# Mutating an antibody against a CPXCG motif-containing protein

The target was a bacterial CPXCG motif-containing cysteine-rich protein.

Target sequence: MCDVTFATLETVDTAPVICPSCFEEFHVPLPPLAEVPSEVDYDCEVCCRPMVINFEVEGDDITAFARSIHD

Starting antibody Fv, numbered sequentially along each chain: VH: QVQLQQSGPRLVRPSQTLSLTCAISGDSISSSNQAWSWIRQSPSRGLEWLGRTHYQSKWKNDYAVSVKSRITVNPDTSRNQFTLQLNSVTPEDTALYYCARQVAERYEGRQILKEYWGQGTLVTVSS VL: QSALTQPASVSGSPGQSITISCTGTSSDVRYYYNRNWYQQHPDKAPKVLLYEVKPADSGVSSRFSGSKSGNTASLTISGLQAEDQADYHCSSYAGGHQYVFGGGTKLTVL

Folding the sequences together gives this model.
Amino acid sequence: MCDVTFATLETVDTAPVICPSCFEEFHVPLPPLAEVPSEVDYDCEVCCRPMVINFEVEGDDITAFARSIHD
Amino acid sequence: QVQLQQSGPRLVRPSQTLSLTCAISGDSISSSNQAWSWIRQSPSRGLEWLGRTHYQSKWKNDYAVSVKSRITVNPDTSRNQFTLQLNSVTPEDTALYYCARQVAERYEGRQILKEYWGQGTLVTVSS
Amino acid sequence: QSALTQPASVSGSPGQSITISCTGTSSDVRYYYNRNWYQQHPDKAPKVLLYEVKPADSGVSSRFSGSKSGNTASLTISGLQAEDQADYHCSSYAGGHQYVFGGGTKLTVL
């Protein structure tokens, strides 16, 4: 298993995502609004499998969702 | 439409293995982004998530810490069903057992783990 | 460790609003994201009302609403009706592929 490094939930805005491979639920930092919509490659911190996290604007908020590479 | 149908014995003696089956129709048990779970409900413990099986290139299982030493959840792809086995039961395992389908999907800009529950099977553990 | 505490019972009269709380015991707020609410009538399986603070589907009455602050999530039922009399549960992901439920709340409509 890969080791997990938890992001600090200080003043940074984050959004929850669910790993499509192992269903671990975790938070990712939000990008600046000017960079949205965007997507990033990400390896699950628990199962180590690759995913893509998409960031979108929903109303006044930035939301995130994770999908497998095969999508 | 995906449906879950539970079956199995309603009475189990202490120290034996509790075994329940959940049959799936309308989708394949091997579908991606889905997990096949067991939850139980008793007066003493309320609702308890027990564990699940899910397929990602191979089958993987996650089990609740409280039952990890006694539980097995097995997929059966040929019959499109999954089973719960709980070993060494005691009367404290008397409960209403539910199977459930969990689906990771997008909902209103967020990702959720959507849940679809079976009808429940009451299992009594007594002499 | 991330036990969820709900009041054992709440009551209200038709037309009133009531709120059911679901409080975790950990200061780590990551234990309290993706909190779900369930309604359970007698002899029925639980039905998901809310995923997080949002209705589970378009069939959930707008009278049901959710909110979250710190380690506490709340379910509010406005315009209370007799059919709302049921048990209400909350759940949360608790890390490490573990899920926890609250003890449940029995709602009585007077």

All structures and binding effects described here were predicted by computer rather than measured.

## Light Y99R

Light Y99R was predicted to be strongly deleterious. The tyrosine, in CDR-L3, had only grazed target F23, and with arginine the complex could not be modelled reliably. Losing so slight a contact did not explain the result.

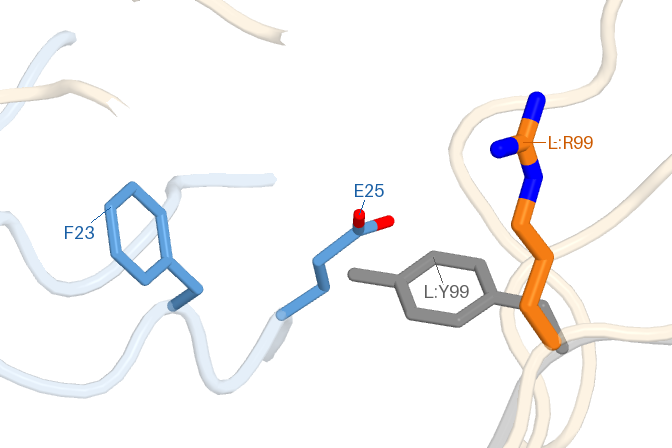
Light Y99R overlaid on the parent's pose near target F23 and E25, with the old side chain gray, the new one orange and target residues blue. In every panel, a dashed line is a polar contact in that particular model; the text goes by what most predictions agree on, which may be fewer bonds.

## Heavy G109L+I112L

Heavy G109L+I112L underperformed badly in silico. In the parent's CDR-H3, G109 made a backbone hydrogen bond to target T63, while I112 brushed target I18. The variant had no dependable pose. Glycine may have allowed a loop shape that leucine could not adopt, although neither mutation was tested alone.

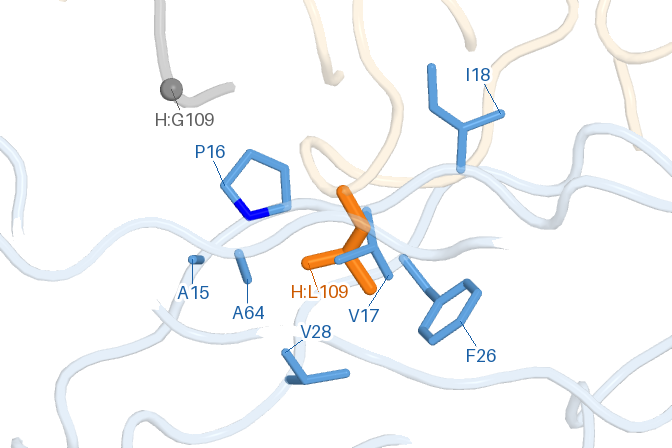
Heavy G109L overlaid on the parent's pose, with target P16, V17, I18 and A64.

## Heavy N33P+H54Y+R106L

Heavy N33P+H54Y+R106L was expected to be a much weaker binder. Heavy N33 had scarcely reached target P20 and F23, but heavy H54 rested against F23, and heavy R106 formed a salt bridge with target E56 while lying on F65. No reliable complex emerged. Leucine could not supply that salt bridge, one plausible cost among the three changes.

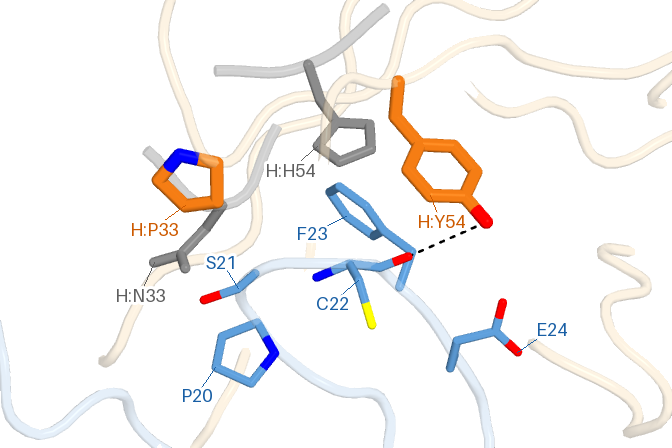
Heavy H54Y and N33P beside target P20 through E24.

## Heavy Q56D+Q102R+I112E

Heavy Q56D+Q102R+I112E was predicted to be beneficial and became the parent. In CDR-H3, Q102 had lacked a steady contact, whereas R102 lay against target F23, hydrogen-bonded to its backbone and formed a salt bridge with target E24. Arginine's long stem and charged tip suited these aromatic and acidic neighbours. In CDR-H2, position 56 traded contact with target S21 for a hydrogen bond to S68. Heavy 112 still only brushed target I18.

The pose also shifted. Heavy A104 and L113 reached target I18, and heavy D62 paired with target R49. Heavy R52 left target F23, and light Y93 lost its hydrogen bond to target E24 and its contact with E25. No single mutation could be credited.

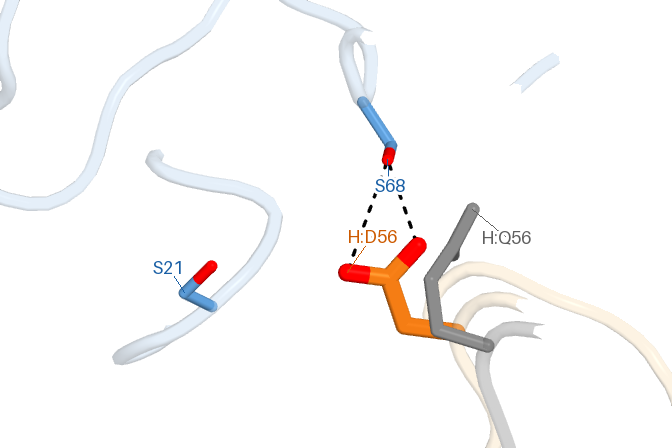
Heavy Q56D with target S21 and S68, the two binders superimposed.

## Heavy R52Q+A104D+G109A

Heavy R52Q+A104D+G109A greatly underperformed the new parent in silico. Heavy R52 had hydrogen-bonded to the backbone of target S21 and C22, heavy A104 touched target I18, and heavy G109 bonded to target T63. The variant could not be placed with confidence. Shortening the arginine, putting a charge beside isoleucine or restricting the glycine backbone could each have hurt.

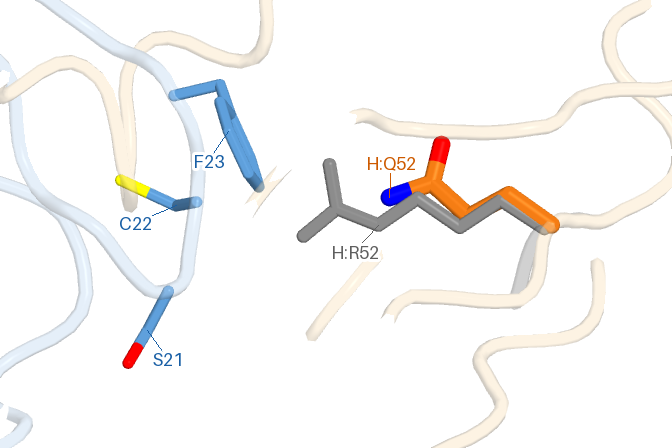
Heavy R52Q overlaid on the parent's pose near target S21, C22 and F23.

## Heavy S57K + light Y93R

Heavy S57K + light Y93R was predicted to be highly deleterious. Heavy 57 stayed at the margin, near target H70. Light Y93, in CDR-L3, had covered target E24, V46 and C47; arginine kept only E24 and added a hydrogen bond to the target C22 backbone. The pose moved, and light H97 and Y99 lost hydrogen bonds to target R49 and C22, respectively. An aromatic ring probably suited this partly nonpolar patch better.

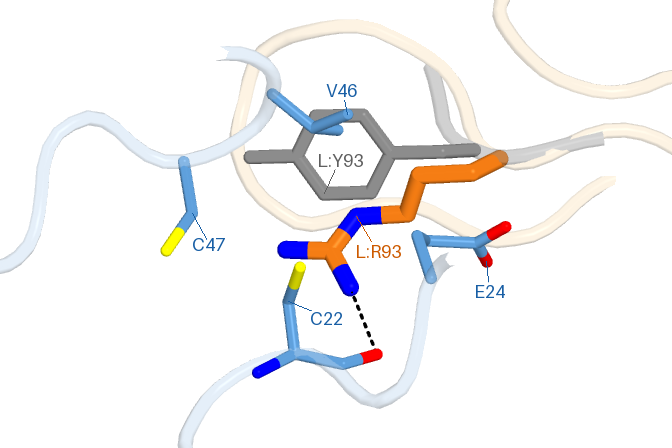
Light Y93R among target C22, E24, V46 and C47.

## Heavy R106Y + light Y31K+H97K

With heavy R106Y + light Y31K+H97K, a far weaker binder was expected. Light Y31 had hardly touched target M1, but light H97 lay against target C47 and R49 and hydrogen-bonded to the latter. No trustworthy pose was found. Light K97 may have repelled target R49, and tyrosine at heavy 106 could not keep the salt bridge to target E56.

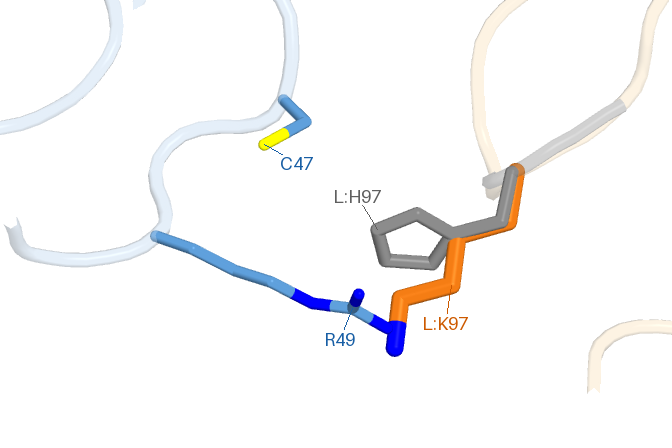
Light H97K overlaid on the parent's pose beside target C47 and R49.

## Heavy D56G+S57K+L113Y

Heavy D56G+S57K+L113Y underperformed by a wide margin in silico. In the parent, heavy D56 hydrogen-bonded to target S68, heavy S57 skimmed target H70, and heavy L113 met target I18. The variant's placement was uncertain, but glycine had no side chain for the hydrogen bond, and tyrosine may have been too bulky for the leucine's site.

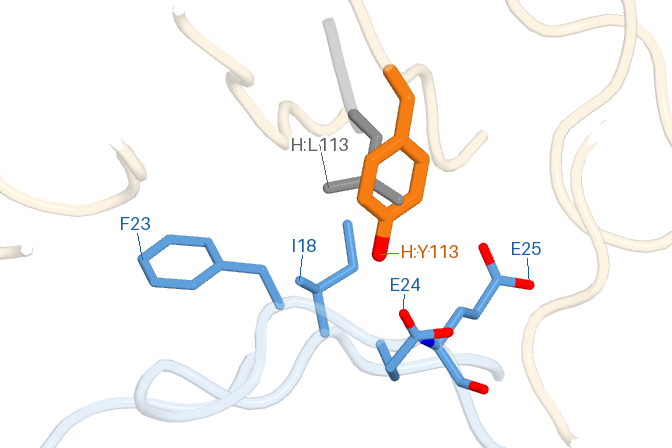
Heavy L113Y overlaid on the parent's pose near target I18 and F23 through E25.

## Heavy R106Q + light Y32M+Y33T

Heavy R106Q + light Y32M+Y33T was predicted to be deleterious. Glutamine lost the salt bridge to target E56 and most contact with F65. In CDR-L1, M32 gave up the tyrosine's packing and hydrogen bond with target M1, and the shorter T33 hardly reached target V46. Heavy D62 also lost its salt bridge to target R49. These losses probably added up.

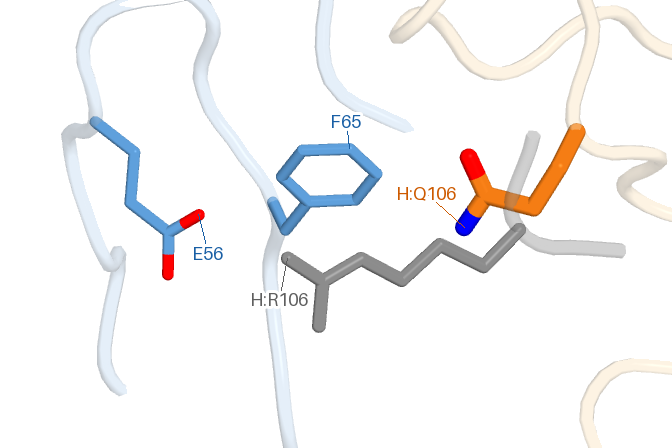
Heavy R106Q with target E56 and F65.

## Heavy E108R

Heavy E108R was expected to be a stronger binder and was carried forward. This CDR-H3 glutamate had made only glancing contact with target E58, another acid. Arginine lay along E58 and formed a salt bridge with it, so charge complementarity was the likely explanation.

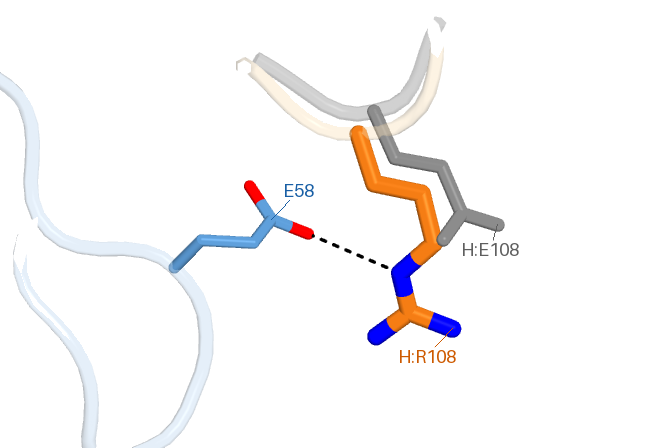
Heavy E108R beside target E58.

## Heavy N33G+R106P

Heavy N33G+R106P underperformed the updated parent in silico. Heavy 33, in CDR-H1, remained peripheral, but proline at heavy 106 abandoned target E56 and F65. Heavy Q111 also lost its hydrogen bonds to the backbone of target I18 and A66, and light Y93 left target E24. Proline may have distorted CDR-H3 beyond its own position.

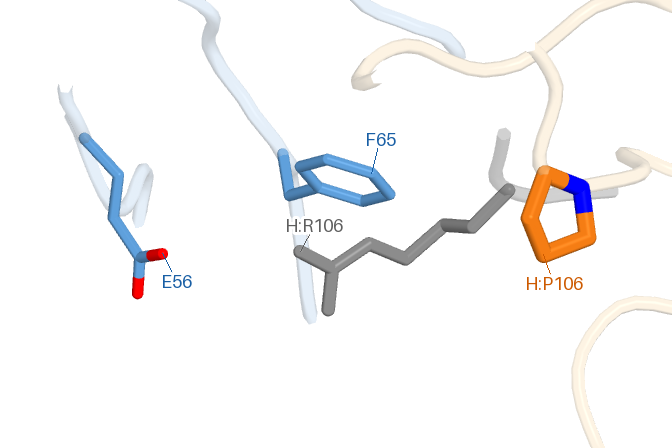
Heavy R106P with target E56 and F65.

## Heavy Q111I

Heavy Q111I was predicted to be severely deleterious. Isoleucine preserved this CDR-H3 position's packing against target I18 and F65 but lost the hydrogen bonds to the backbone of I18 and A66. A new salt bridge between heavy R106 and target E58 did not compensate. Despite its hydrophobic neighbours, the site appeared to need an amide that could satisfy the target's backbone.

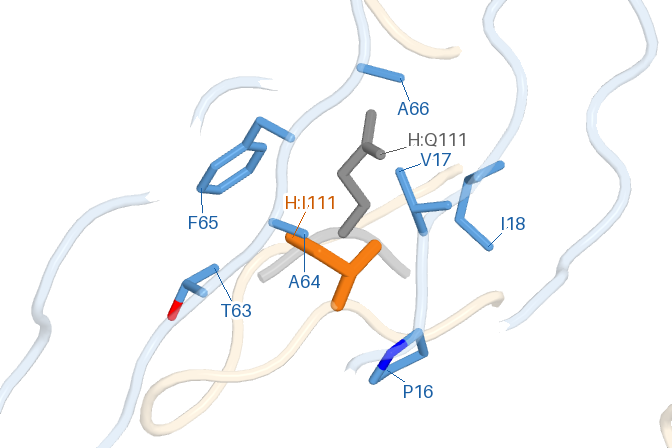
Heavy Q111I among target I18, F65 and A66.

## Heavy N33P+R102Q+R108E

Heavy N33P+R102Q+R108E was expected to be a weaker binder. Heavy Q102 still touched target F23 but lost the hydrogen bond to its backbone and the salt bridge to E24. Heavy E108 disengaged from target E58, heavy P33 stayed marginal, and light Y32 lost its hydrogen bond to target M1. Removing two salt bridges was the likeliest cost.

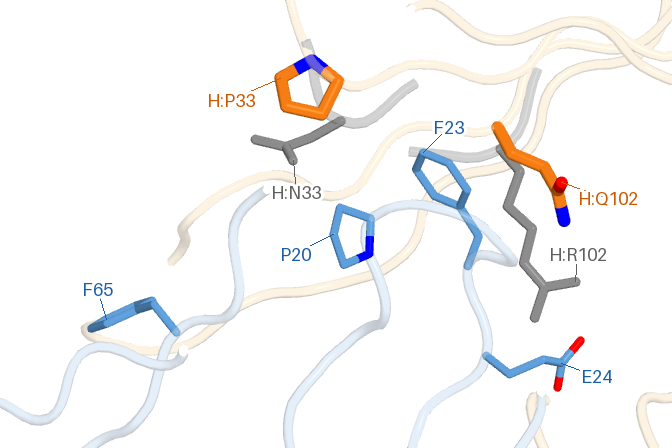
Heavy R102Q and N33P with target P20, F23, E24 and F65.

## Heavy Y107S+R108E+E112R

Heavy Y107S+R108E+E112R was predicted to be neutral, and the parent was retained. Heavy 107 had no stable contact with either side chain, and heavy 112 still only grazed target I18. The salt bridge from heavy 108 to target E58 disappeared without a visible replacement. The contacts did not explain the tie, although R112 may have compensated by preserving the loop's net charge.

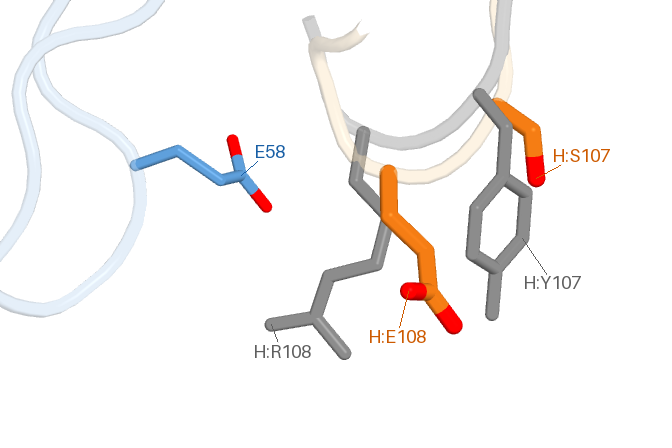
Heavy R108E and Y107S with target E58.

## Heavy A35L

Heavy A35L underperformed sharply in silico. Both side chains at this CDR-H1 position rested on target F23. Heavy A104 gained contact with that ring, while light Y93 lost contact with target E24. These modest changes hardly accounted for so large a drop, but leucine may have crowded a space suited to alanine.

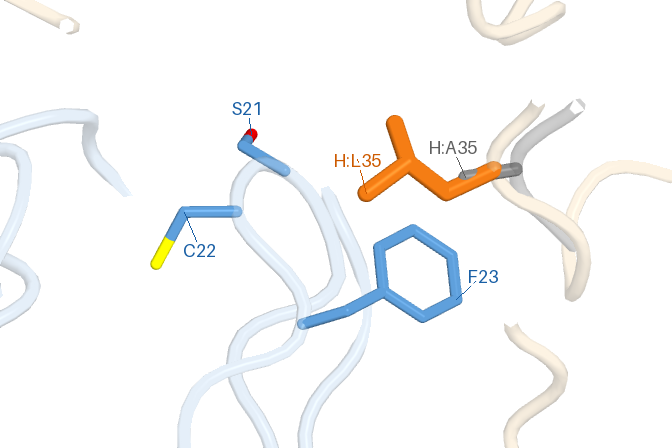
Heavy A35L beside target S21, C22 and F23.

## Heavy D56N+R108E

For heavy D56N+R108E, the expectation was a much weaker binder. Heavy N56 kept the hydrogen bond to target S68, added contact with H70 and removed a negative charge near target D71, all seemingly harmless. However, heavy 108 lost target E58, and light Y32 lost target M1. Since heavy R108E had been tolerated in another combination, the size of this penalty remained unexplained.

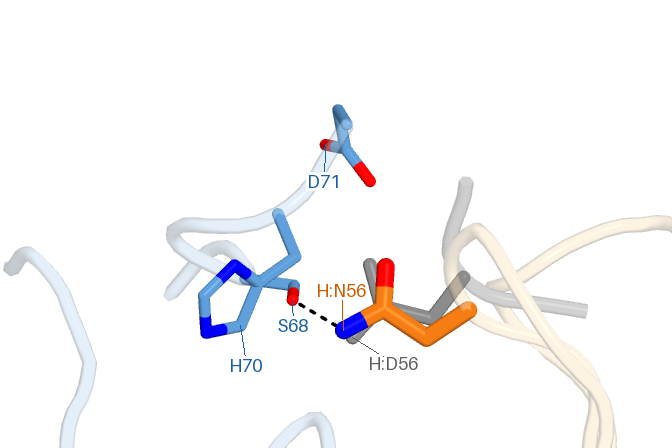
Heavy D56N with target S68, H70 and D71.

## Heavy Y107I + light Y99R

Heavy Y107I + light Y99R outperformed the parent in silico and replaced it. Heavy 107 still made no lasting contact. Light 99 exchanged a hydrogen bond to the target C22 backbone for a salt bridge with E24. Elsewhere, heavy D62 lost its salt bridge to target R49, light Y32 its hydrogen bond to target M1, and light Y93 its contact with target C47.

Light Y99R alone had been predicted to be strongly deleterious in the starting design. The intervening pose shift may have brought target E24 within reach, although a contribution from heavy Y107I could not be excluded.

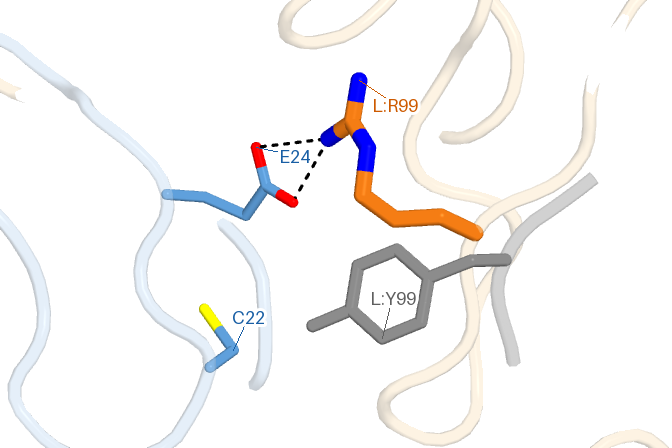
Light Y99R with target C22 and E24.

## Heavy A104F

Heavy A104F was predicted to be strongly deleterious. The CDR-H3 alanine had touched target I18, and phenylalanine reached target P20 and F23 as well. The added contacts did not explain the decline; the ring may have been too large to fit without strain.

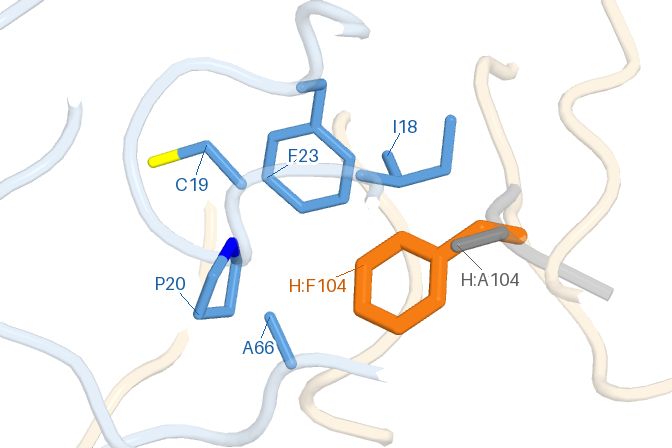
Heavy A104F among target I18, P20 and F23.

## The final design and what the target favored

The best design carried heavy Q56D+Q102R+Y107I+E108R+I112E and light Y99R, and was expected to be a far stronger binder than the starting antibody.

Final sequence: VH: QVQLQQSGPRLVRPSQTLSLTCAISGDSISSSNQAWSWIRQSPSRGLEWLGRTHYDSKWKNDYAVSVKSRITVNPDTSRNQFTLQLNSVTPEDTALYYCARRVAERIRGRQELKEYWGQGTLVTVSS VL: QSALTQPASVSGSPGQSITISCTGTSSDVRYYYNRNWYQQHPDKAPKVLLYEVKPADSGVSSRFSGSKSGNTASLTISGLQAEDQADYHCSSYAGGHQRVFGGGTKLTVL

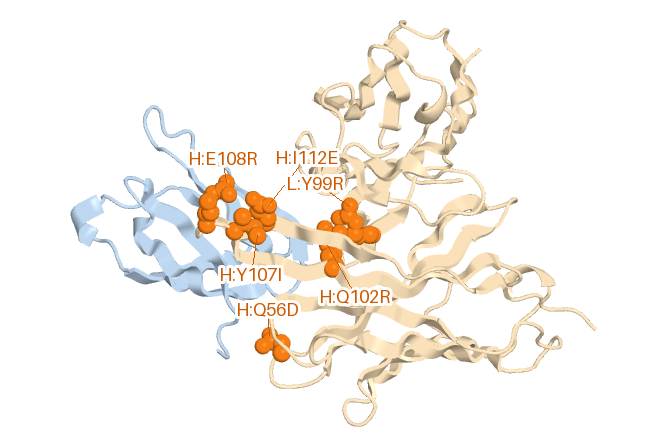
The final complex, with the target pale blue, the binder pale orange and the mutated side chains as orange spheres.

The predictions favored a snug fit around target F23 and I18. Heavy A35, H54 and R102 surrounded the former, and heavy A104 and L113 met the latter. Light Y33, Y93 and H97 laid their rings over the patch formed by target V46, C47 and R49.

They also favored positive side chains facing the target's acids: heavy R102 and light R99 at E24, light K54 at E25, heavy R106 at E56, and heavy R110 at D61. Heavy R108 helped when introduced, although its salt bridge to target E58 was not among the final contacts. Hydrogen bonds completed the interface, above all from the heavy Q111 amide to the target backbone, and also from heavy R52, D56 and G109 to target C22, S68 and T63, respectively.

The clearest changes to avoid were added bulk at heavy 35 or 104 and a nonpolar replacement for heavy Q111. Every variant replacing heavy R106 or G109 also underperformed in silico, though always with other mutations present. Positive charge was favored where it could reach an acidic partner, and at light 99 its value depended on the rest of the design.